# Side-chain swaps in a minibinder against a Ktedonobacterales acetyltransferase domain

The surface covered by this binder centres on an exposed β-strand, with a lysine-bearing loop at one end and helices on either side. It belongs to an N-acetyltransferase domain-containing protein from Ktedonobacterales, and the binder is a miniprotein of 88 residues. All structures and binding effects described here come from computation, not from experiments at the bench.

Target sequence: MGGLWRDKQVRQYLGGVVSEEIVEKKLQWLQMHWDQAGFGQWTVYEKATGQIVGLCGLHHAHHTGDGIELSYEFYPAFWGKGIATEAAQTCLTQGFEQLGLERILVITQEANTASCRLAEKLGMRKIDRRWEWEAWQSIYELTREKFSV

Starting binder: GKSPSFFLVSPPPPDSGGKKENKVAEYVSPDSDSSFSKKELKKILKGLDKKIDDVKKNSDKYSKKTVKLLLNYLNSDKKIVEALLKKQ

In silico complex, binder last:
């Protein structure tokens, strides 16, 4: 296995260290998504330190029927500081208010408790689970109606 | 008020001539000011310079393709920060 990002994500936590091959493929995917769709994942900087905190943003989900997904990958050093929540909330606002989306999903491994907790903190509700990429994925949903309340 | 503790930068466009601009967005809440301070921009620039230097010094640990891509991202971000700093 050539170190493809998806093949290694069972062992990766959001914000963890990734291999060179996974980094290359991720960066290429980010560029192409932004170019093709006009939105995507942002690089998140902490203003106080100038540090890169991670990636966060909206993108087309892997399966067409899932629509638009919010995904986030934050370095562990920034967990619990509130910055991840703030960045993710900004992305949700952009999706509902600027892109006119009716719902947004988070699809993440069930074992990734940090990612699941963030989805819950954002007000998202777990609506399903799916076996994919050799792990159970939790599917969280937030609708425009629920976001506005 | 409180300004956002973060800012967001989009990636540079793929190999399409390099003329498209990156997008910068700040989180704006009802209770915060979204402006960049000169001090914050200088810290960000210093961090970017360090990351660029680290990639160059460790270039033998990456493929040529990965080095080019990392530097493309970092230099693109640096140009945005430099432009914002000059407006101060």
């Amino acid at each position: 296995m050539g170190g493809l990002w998806r093949d290694k994500q069972v062992r990766q936590y959001l914000g963890g260290v990734v291999s060179e091959e996974i980094v290359e493929k991720k960066l290429q995917w980010l560029q192409m998504h932004w170019d093709q769709a006009g939105f995507g994942q942002w690089t998140v900087y902490e203003k106080a330190t100038g540090q890169i905190v991670g990636l966060c943003g909206l993108h087309h989900a892997h399966h067409t029927g899932d629509g638009i997904e919010l995904s986030y990958e934050f370095y562990p050093a920034f967990w619990g500081k509130g910055i991840a929540t703030e960045a993710a909330q900004t992305c949700l606002t952009q999706g509902f208010e600027q892109l006119g989306l009716e719902r947004i999903l988070v699809i993440t491994q069930e074992a990734n408790t940090a990612s699941c907790r963030l989805a819950e903190k954002l007000g998202m509700r777990k609506i399903d689970r799916r076996w994919e990429w050799e792990a159970w994925q939790s599917i969280y949903e937030l609708t425009r109606e629920k976001f506005s309340v | 008020g409180k300004s956002p503790s973060f800012f967001l930068v989009s990636p540079p466009p793929p190999d399409s001539g390099g003329k498209k601009e990156n997008k910068v967005a700040e989180y704006v809440s009802p209770d915060s000011d979204s402006s960049f301070s000169k001090k914050e921009l200088k810290k960000i620039l210093k961090g970017l310079d360090k990351k660029i230097d680290d990639v160059k010094k460790n270039s033998d640990k990456y493929s040529k393709k990965t080095v080019k891509l990392l530097l493309n991202y970092l230099n693109s971000d640096k140009k945005i920060v430099e432009a914002l700093l000059k407006k101060q």

Binder residues F7 and V9 pair through their backbones with target Y45 and T43, while F6 and L8 rest on nonpolar side chains nearby. The proline-rich loop that follows lies over target L30 to D35. The binder's second helix covers the target loop from K47 to I52, and its third reaches target E20, E24 and L27.

Each mutant carries one swap in the binder and is compared with the baseline, the best design up to that point.

## 1. I44->Y

With I44->Y, the modelled interface deteriorates sharply. I44, in the binder's second helix, sits against target Y45 and G50, and the tyrosine mutant has no reliable bound arrangement. A site formed by a ring and a glycine probably suits a compact hydrocarbon better than a long aromatic side chain.

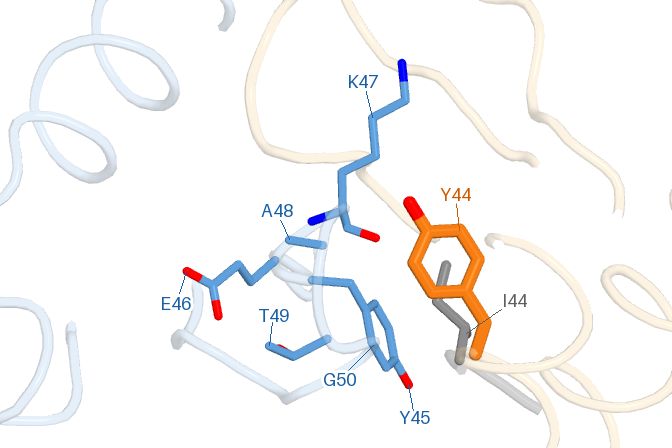
I44->Y beside target Y45 to G50, with the old side chain gray, the new one orange and target residues blue. These views use one predicted model apiece and draw its polar contacts as dashes; the description keeps to bonds found in a majority of the models.

## 2. E40->Y

The swap E40->Y is predicted to be harmful. In the second helix, E40 lies against target K47. Tyrosine keeps that contact and adds target A48, while binder L69 loses target L27. The extra contact apparently does not make up for removing a negative charge beside a lysine.

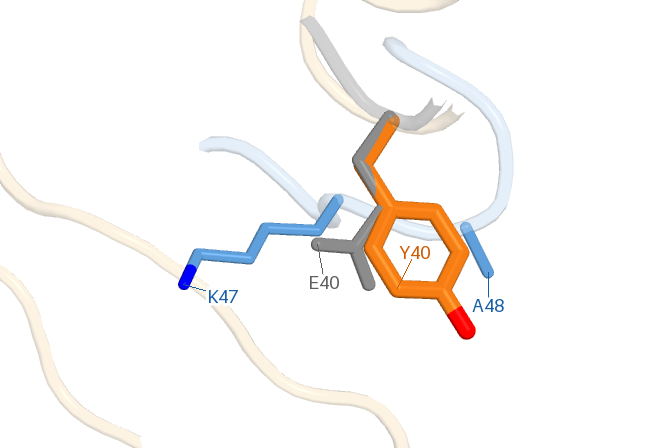
E40->Y with target K47 and A48.

## 3. P11->I

P11->I is predicted to be very harmful. This loop proline nestles among target L30, Q31 and W34, whereas the mutant cannot be placed with confidence. Isoleucine is also nonpolar, so the missing ingredient is likely the proline ring, which restrains the backbone and fits well against aromatic faces.

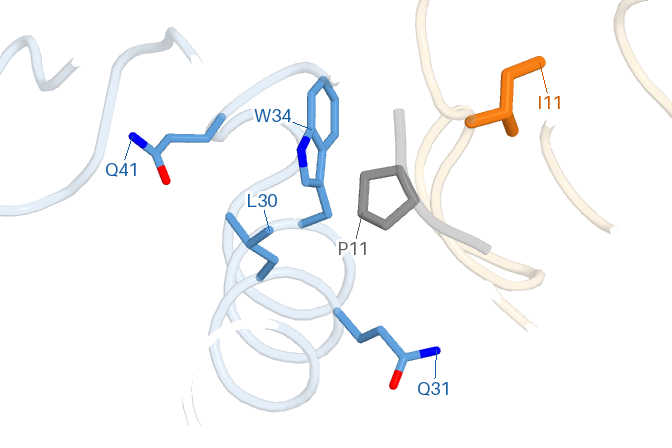
P11->I, laid onto the earlier design's pose, with target L30, Q31, W34 and Q41.

## 4. E26->A

The modelled interface deteriorates greatly after E26->A. From a binder loop, E26 forms a salt bridge with target K47; alanine makes no lasting contact with the target. Binder F7 also loses target K47, and P11 loses target L30, suggesting that the charge pair helps seat other parts of the binder.

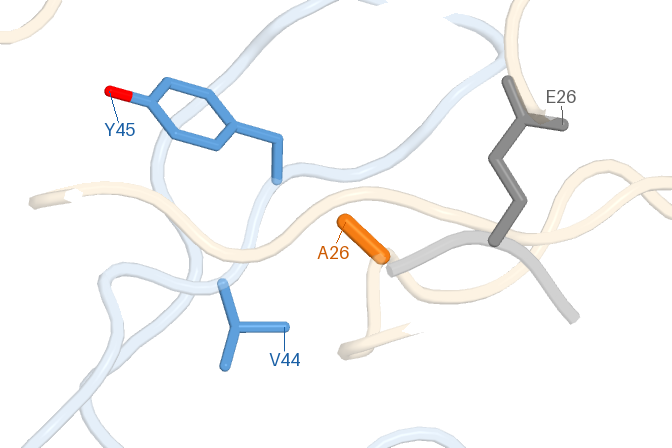
E26->A near target V44 and Y45, with the old binder laid onto the new pose.

## 5. L69->R

For L69->R, the prediction is a harmful change. L69, in the third helix, rests on target E24 and L27. Arginine forms a salt bridge with E24, touches L27 and Q28, and hydrogen-bonds to Q31, while binder F7 loses target K47. These gains alone do not explain the result, though the cost of stripping water from a charged group may offset them.

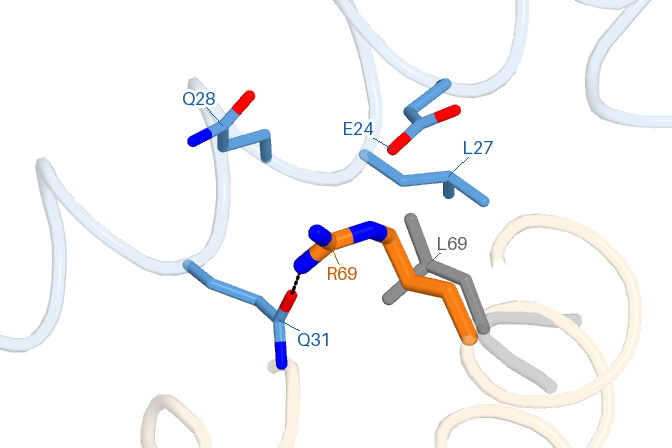
L69->R with target E24, L27, Q28 and Q31.

## 6. L8->G

L8->G causes a large deterioration of the modelled interface. From the binder's strand, L8 lies on target W42 and V44. With glycine, no dependable binding geometry emerges. The swap removes the cover from this nonpolar patch and probably loosens the strand as well.

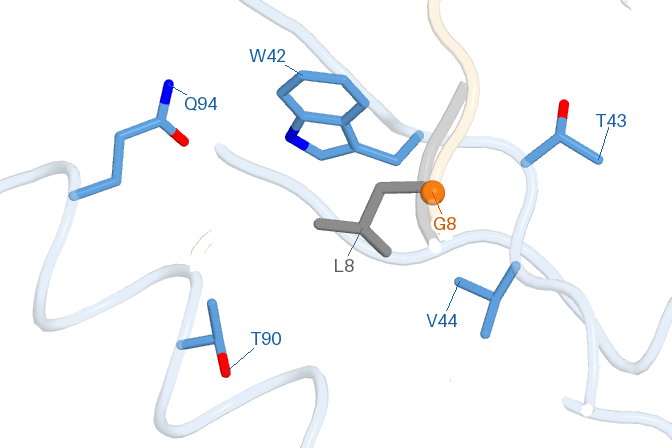
L8->G with target W42, T43, V44, T90 and Q94.

## 7. E40->I

The E40->I mutant is predicted to fare far worse than the baseline. Glutamate's contact with target K47 gives way to a complex too uncertain to interpret. Isoleucine lacks the complementary charge, and its branching close to the backbone may also strain the helix.

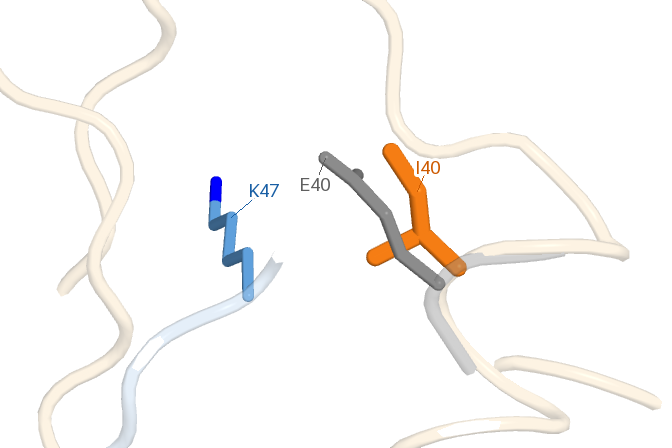
E40->I with target K47.

## 8. S10->G

Small as it is, S10->G is predicted to be strongly harmful. S10, just past the binder's strand, touches target W34 and W42. Glycine only grazes these tryptophans, and neighbouring P11 loses target L30. Serine plausibly both fills a small space and steadies the start of the loop.

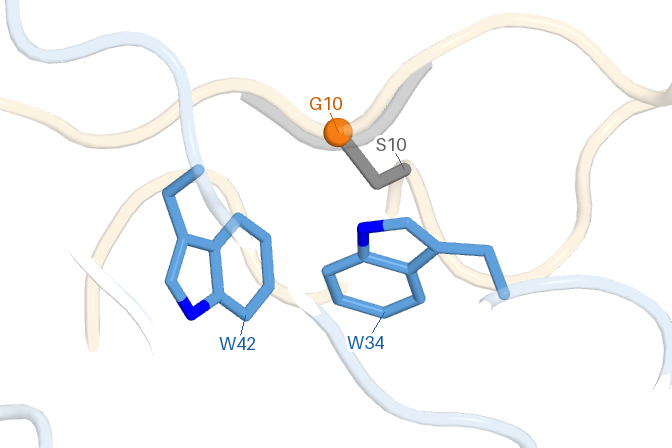
S10->G with target W34 and W42.

## 9. G47->N

With G47->N, the modelled interface improves. The binder's G47, in the second helix, has no persistent target contact, but asparagine reaches target G50 and Q51. A modest polar side chain seems to suit this polar edge, and replacing glycine may also firm up the helix. This mutant becomes the baseline.

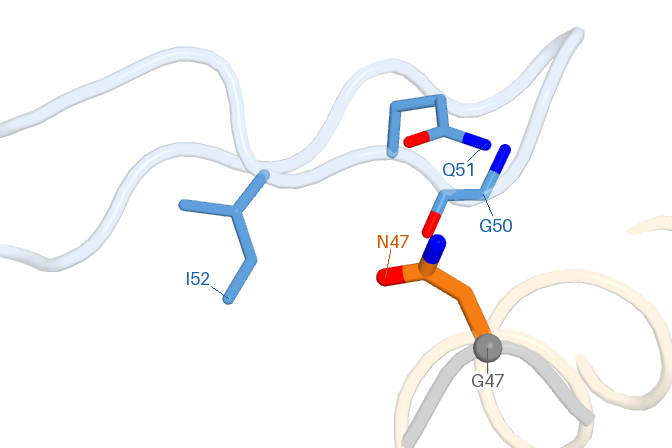
G47->N with target G50, Q51 and I52.

## 10. S5->K

S5->K is predicted to be harmful. Just before the binder's strand, S5 makes a backbone hydrogen bond with target K47 and bonds to target E86 through both backbone and hydroxyl. Lysine keeps only the K47 bond. Although its charge complements E86, it seems unable to replace serine's short-range geometry.

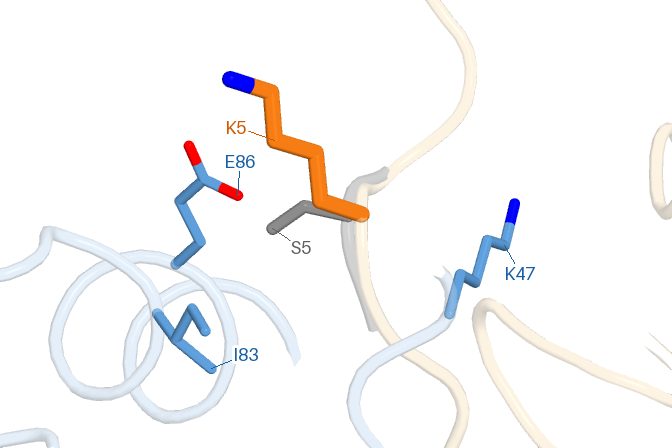
S5->K with target K47, I83 and E86.

## 11. F7->Q

The modelled interface deteriorates severely on making F7->Q. The strand residue F7 pairs with the backbone of target Y45 and also lies against that residue. The glutamine mutant finds no trustworthy placement. Its backbone could form the same bonds, so the loss of the broad nonpolar ring is the likely cause.

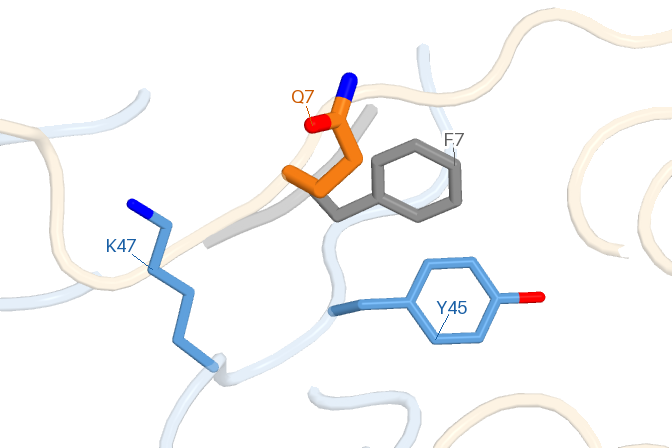
F7->Q with target Y45 and K47.

## 12. S5->G

Predictions mark S5->G as harmful. The bonds to target K47 and E86 vanish, glycine merely brushes target W42, and the binder shifts. Binder P4 trades target K47 for W34, F6 leaves target E86 and A87 and gains Y45, and F7 picks up target W42. Serine thus appears to help hold the strand in register.

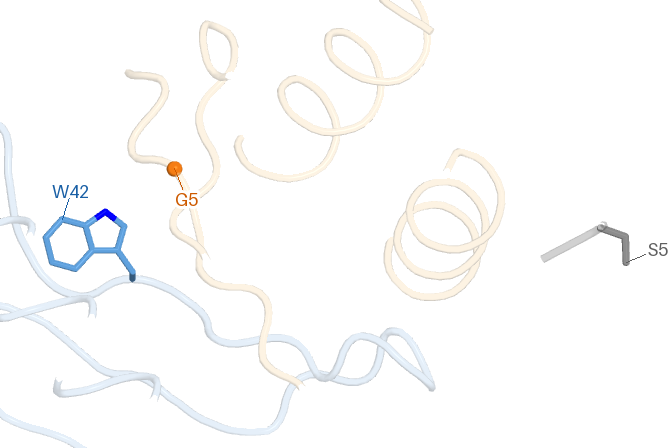
S5->G near target W42, with the old binder laid onto the new pose.

## 13. L8->D

L8->D is predicted to be roughly neutral. However, the binder adopts a different pose, in which aspartate hydrogen-bonds to target N112 instead of covering W42 and V44. The result therefore does not show that the nonpolar patch accepts a charge; neither aspartate nor glycine convincingly preserves the original arrangement. The baseline keeps L8.

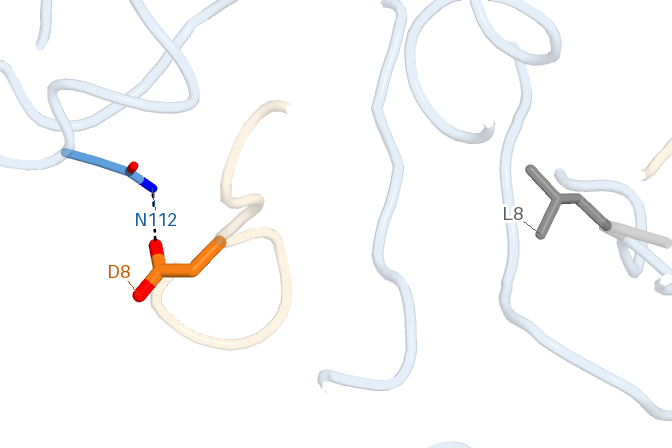
L8->D near target N112, with the old binder laid onto the new pose.

## 14. E40->V

A steep deterioration of the modelled interface follows E40->V. The contact with target K47 can no longer be assessed, because the binder's placement is uncertain. Valine resembles isoleucine in being uncharged and β-branched, which may be why both fare worse than tyrosine did.

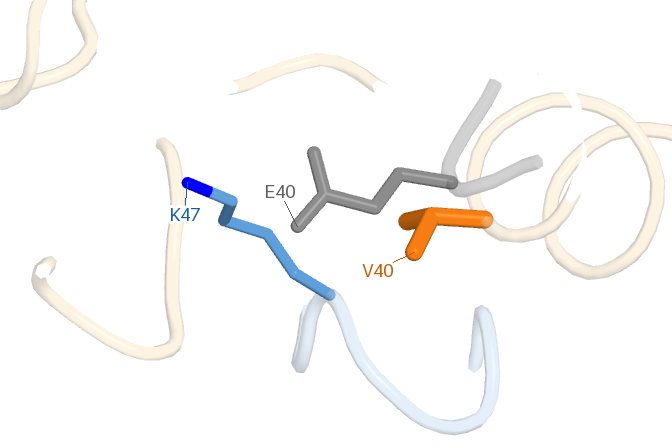
E40->V with target K47.

## 15. F36->M

The swap F36->M is predicted to be harmless, though no gain. Methionine touches target K47 from this binder loop just as phenylalanine does, while binder Y62 loses target R6. An aromatic ring seems unnecessary here. The baseline is unchanged.

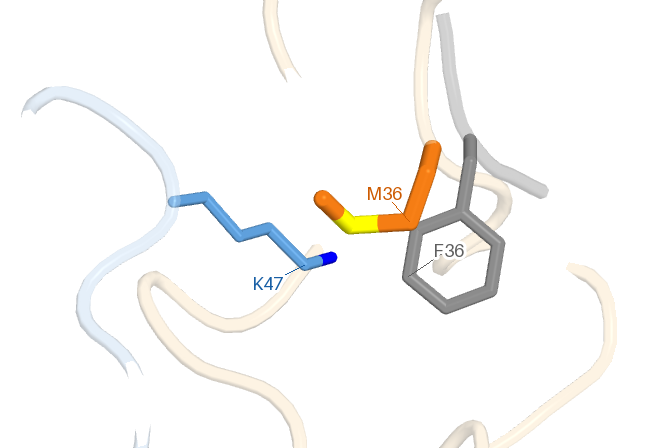
F36->M with target K47.

## 16. F36->T

F36->T is predicted to be helpful. Threonine retains the contact with target K47, and the adjacent binder residue S35 now hydrogen-bonds to that lysine through both backbone and side chain. Unlike phenylalanine or methionine, the smaller residue may leave room for these polar partners to meet. The new baseline carries both N47 and T36.

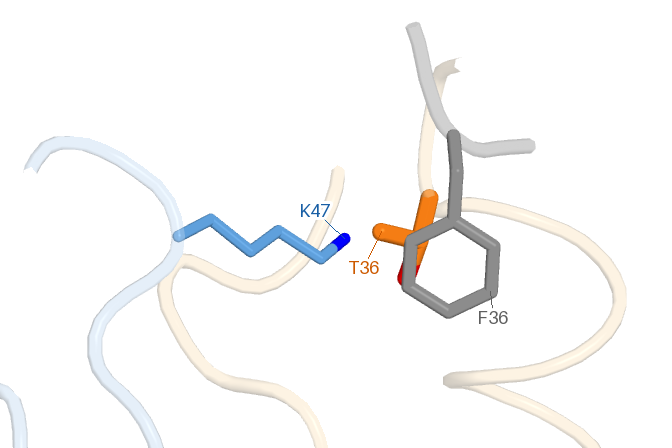
F36->T with target K47.

## 17. E40->D

The modelled interface holds about level with E40->D. Aspartate still touches target K47. Elsewhere, binder S63 and T66 gain hydrogen bonds to target E24, while binder K65 loses its salt bridge to it. Only this swap at position 40 preserves the charge, and only this one is tolerated, so charge probably matters more than length. E40 stays in the baseline.

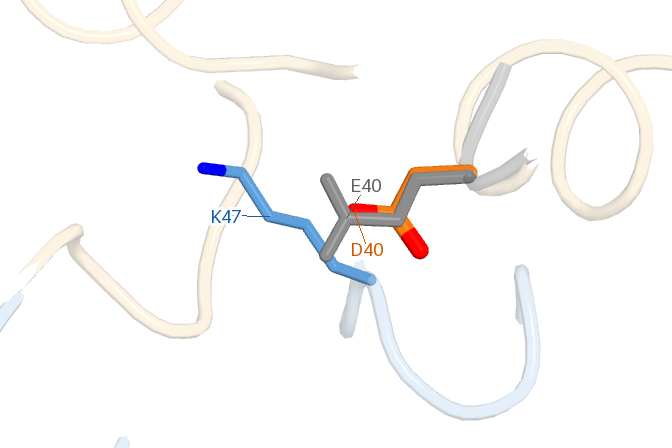
E40->D with target K47.

## 18. S5->P

S5->P is predicted to do great harm. Proline retains the backbone bond with target K47 and touches target E86, but has neither an amide hydrogen nor a hydroxyl to donate to it. Binder S35 also loses its side-chain bond to target K47. All three replacements of S5 give up the E86 hydrogen bonds, which points to their importance.

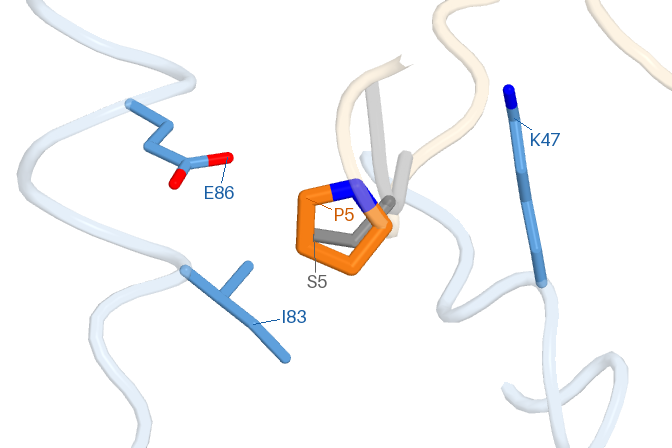
S5->P with target K47, I83 and E86.

## 19. F7->V

With F7->V, the modelled interface deteriorates. Valine maintains the backbone pairing with target Y45 but packs against target K47 instead of Y45. Binder F6 gains target V44, and S29 loses target W42. Being nonpolar and suited to strands, valine may preserve more than glutamine does, yet it seems too short to replace the ring.

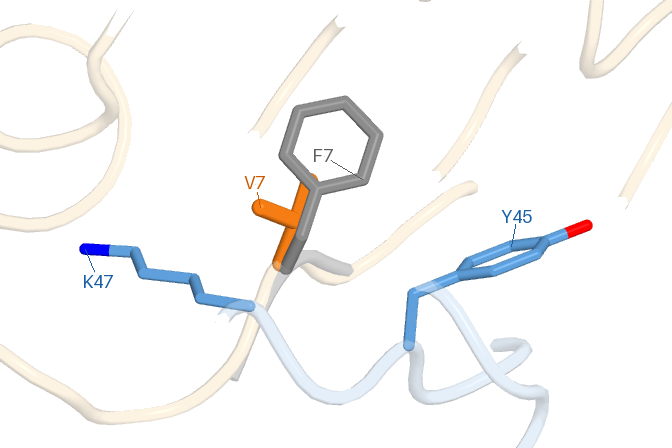
F7->V with target Y45 and K47.

## The final design

The best design combines G47->N and F36->T. Its interface is modelled with confidence and is predicted to be far better than that of the starting binder.

Final binder: GKSPSFFLVSPPPPDSGGKKENKVAEYVSPDSDSSTSKKELKKILKNLDKKIDDVKKNSDKYSKKTVKLLLNYLNSDKKIVEALLKKQ

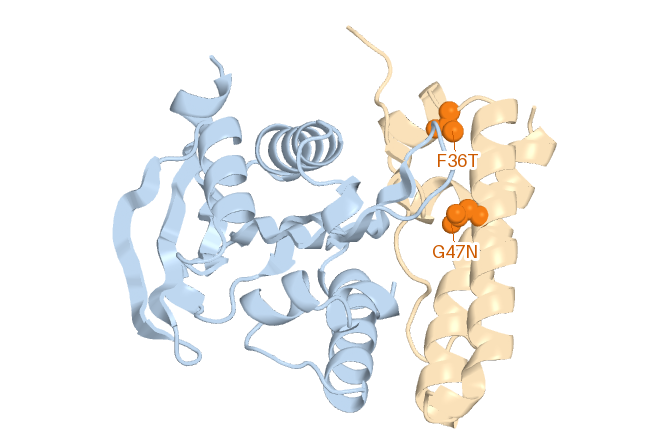
The final complex, with the target pale blue, the binder pale orange and side chains that differ from the start as orange spheres.

## What this target wants from a binder

The predictions favor a strand paired with target T43 and Y45, held by closely fitting side chains. Binder position 5 calls for serine to hydrogen-bond with target E86, position 7 for an aromatic ring against target Y45, and position 8 for a nonpolar group over target W42 and V44. Beyond the strand, S10 and P11 are the preferred partners for target W34 and its neighbours.

Around target K47, the models favor an acid at binder position 40 and a small threonine at 36. They also prefer glutamate to alanine at 26, although its salt bridge is not a steady feature of the final model. In the helices, compact nonpolar residues suit positions 44 and 69, and asparagine at 47 extends the interface to target G50 and Q51.

The predictions argue against glycine at binder positions 5, 8 and 10, proline at 5, a bulky ring at 44, and the removal of acids near target K47. They also caution against judging a swap by its new contacts alone, since arginine at 69 and tyrosine at 40 both touch more of the target yet are predicted to be harmful.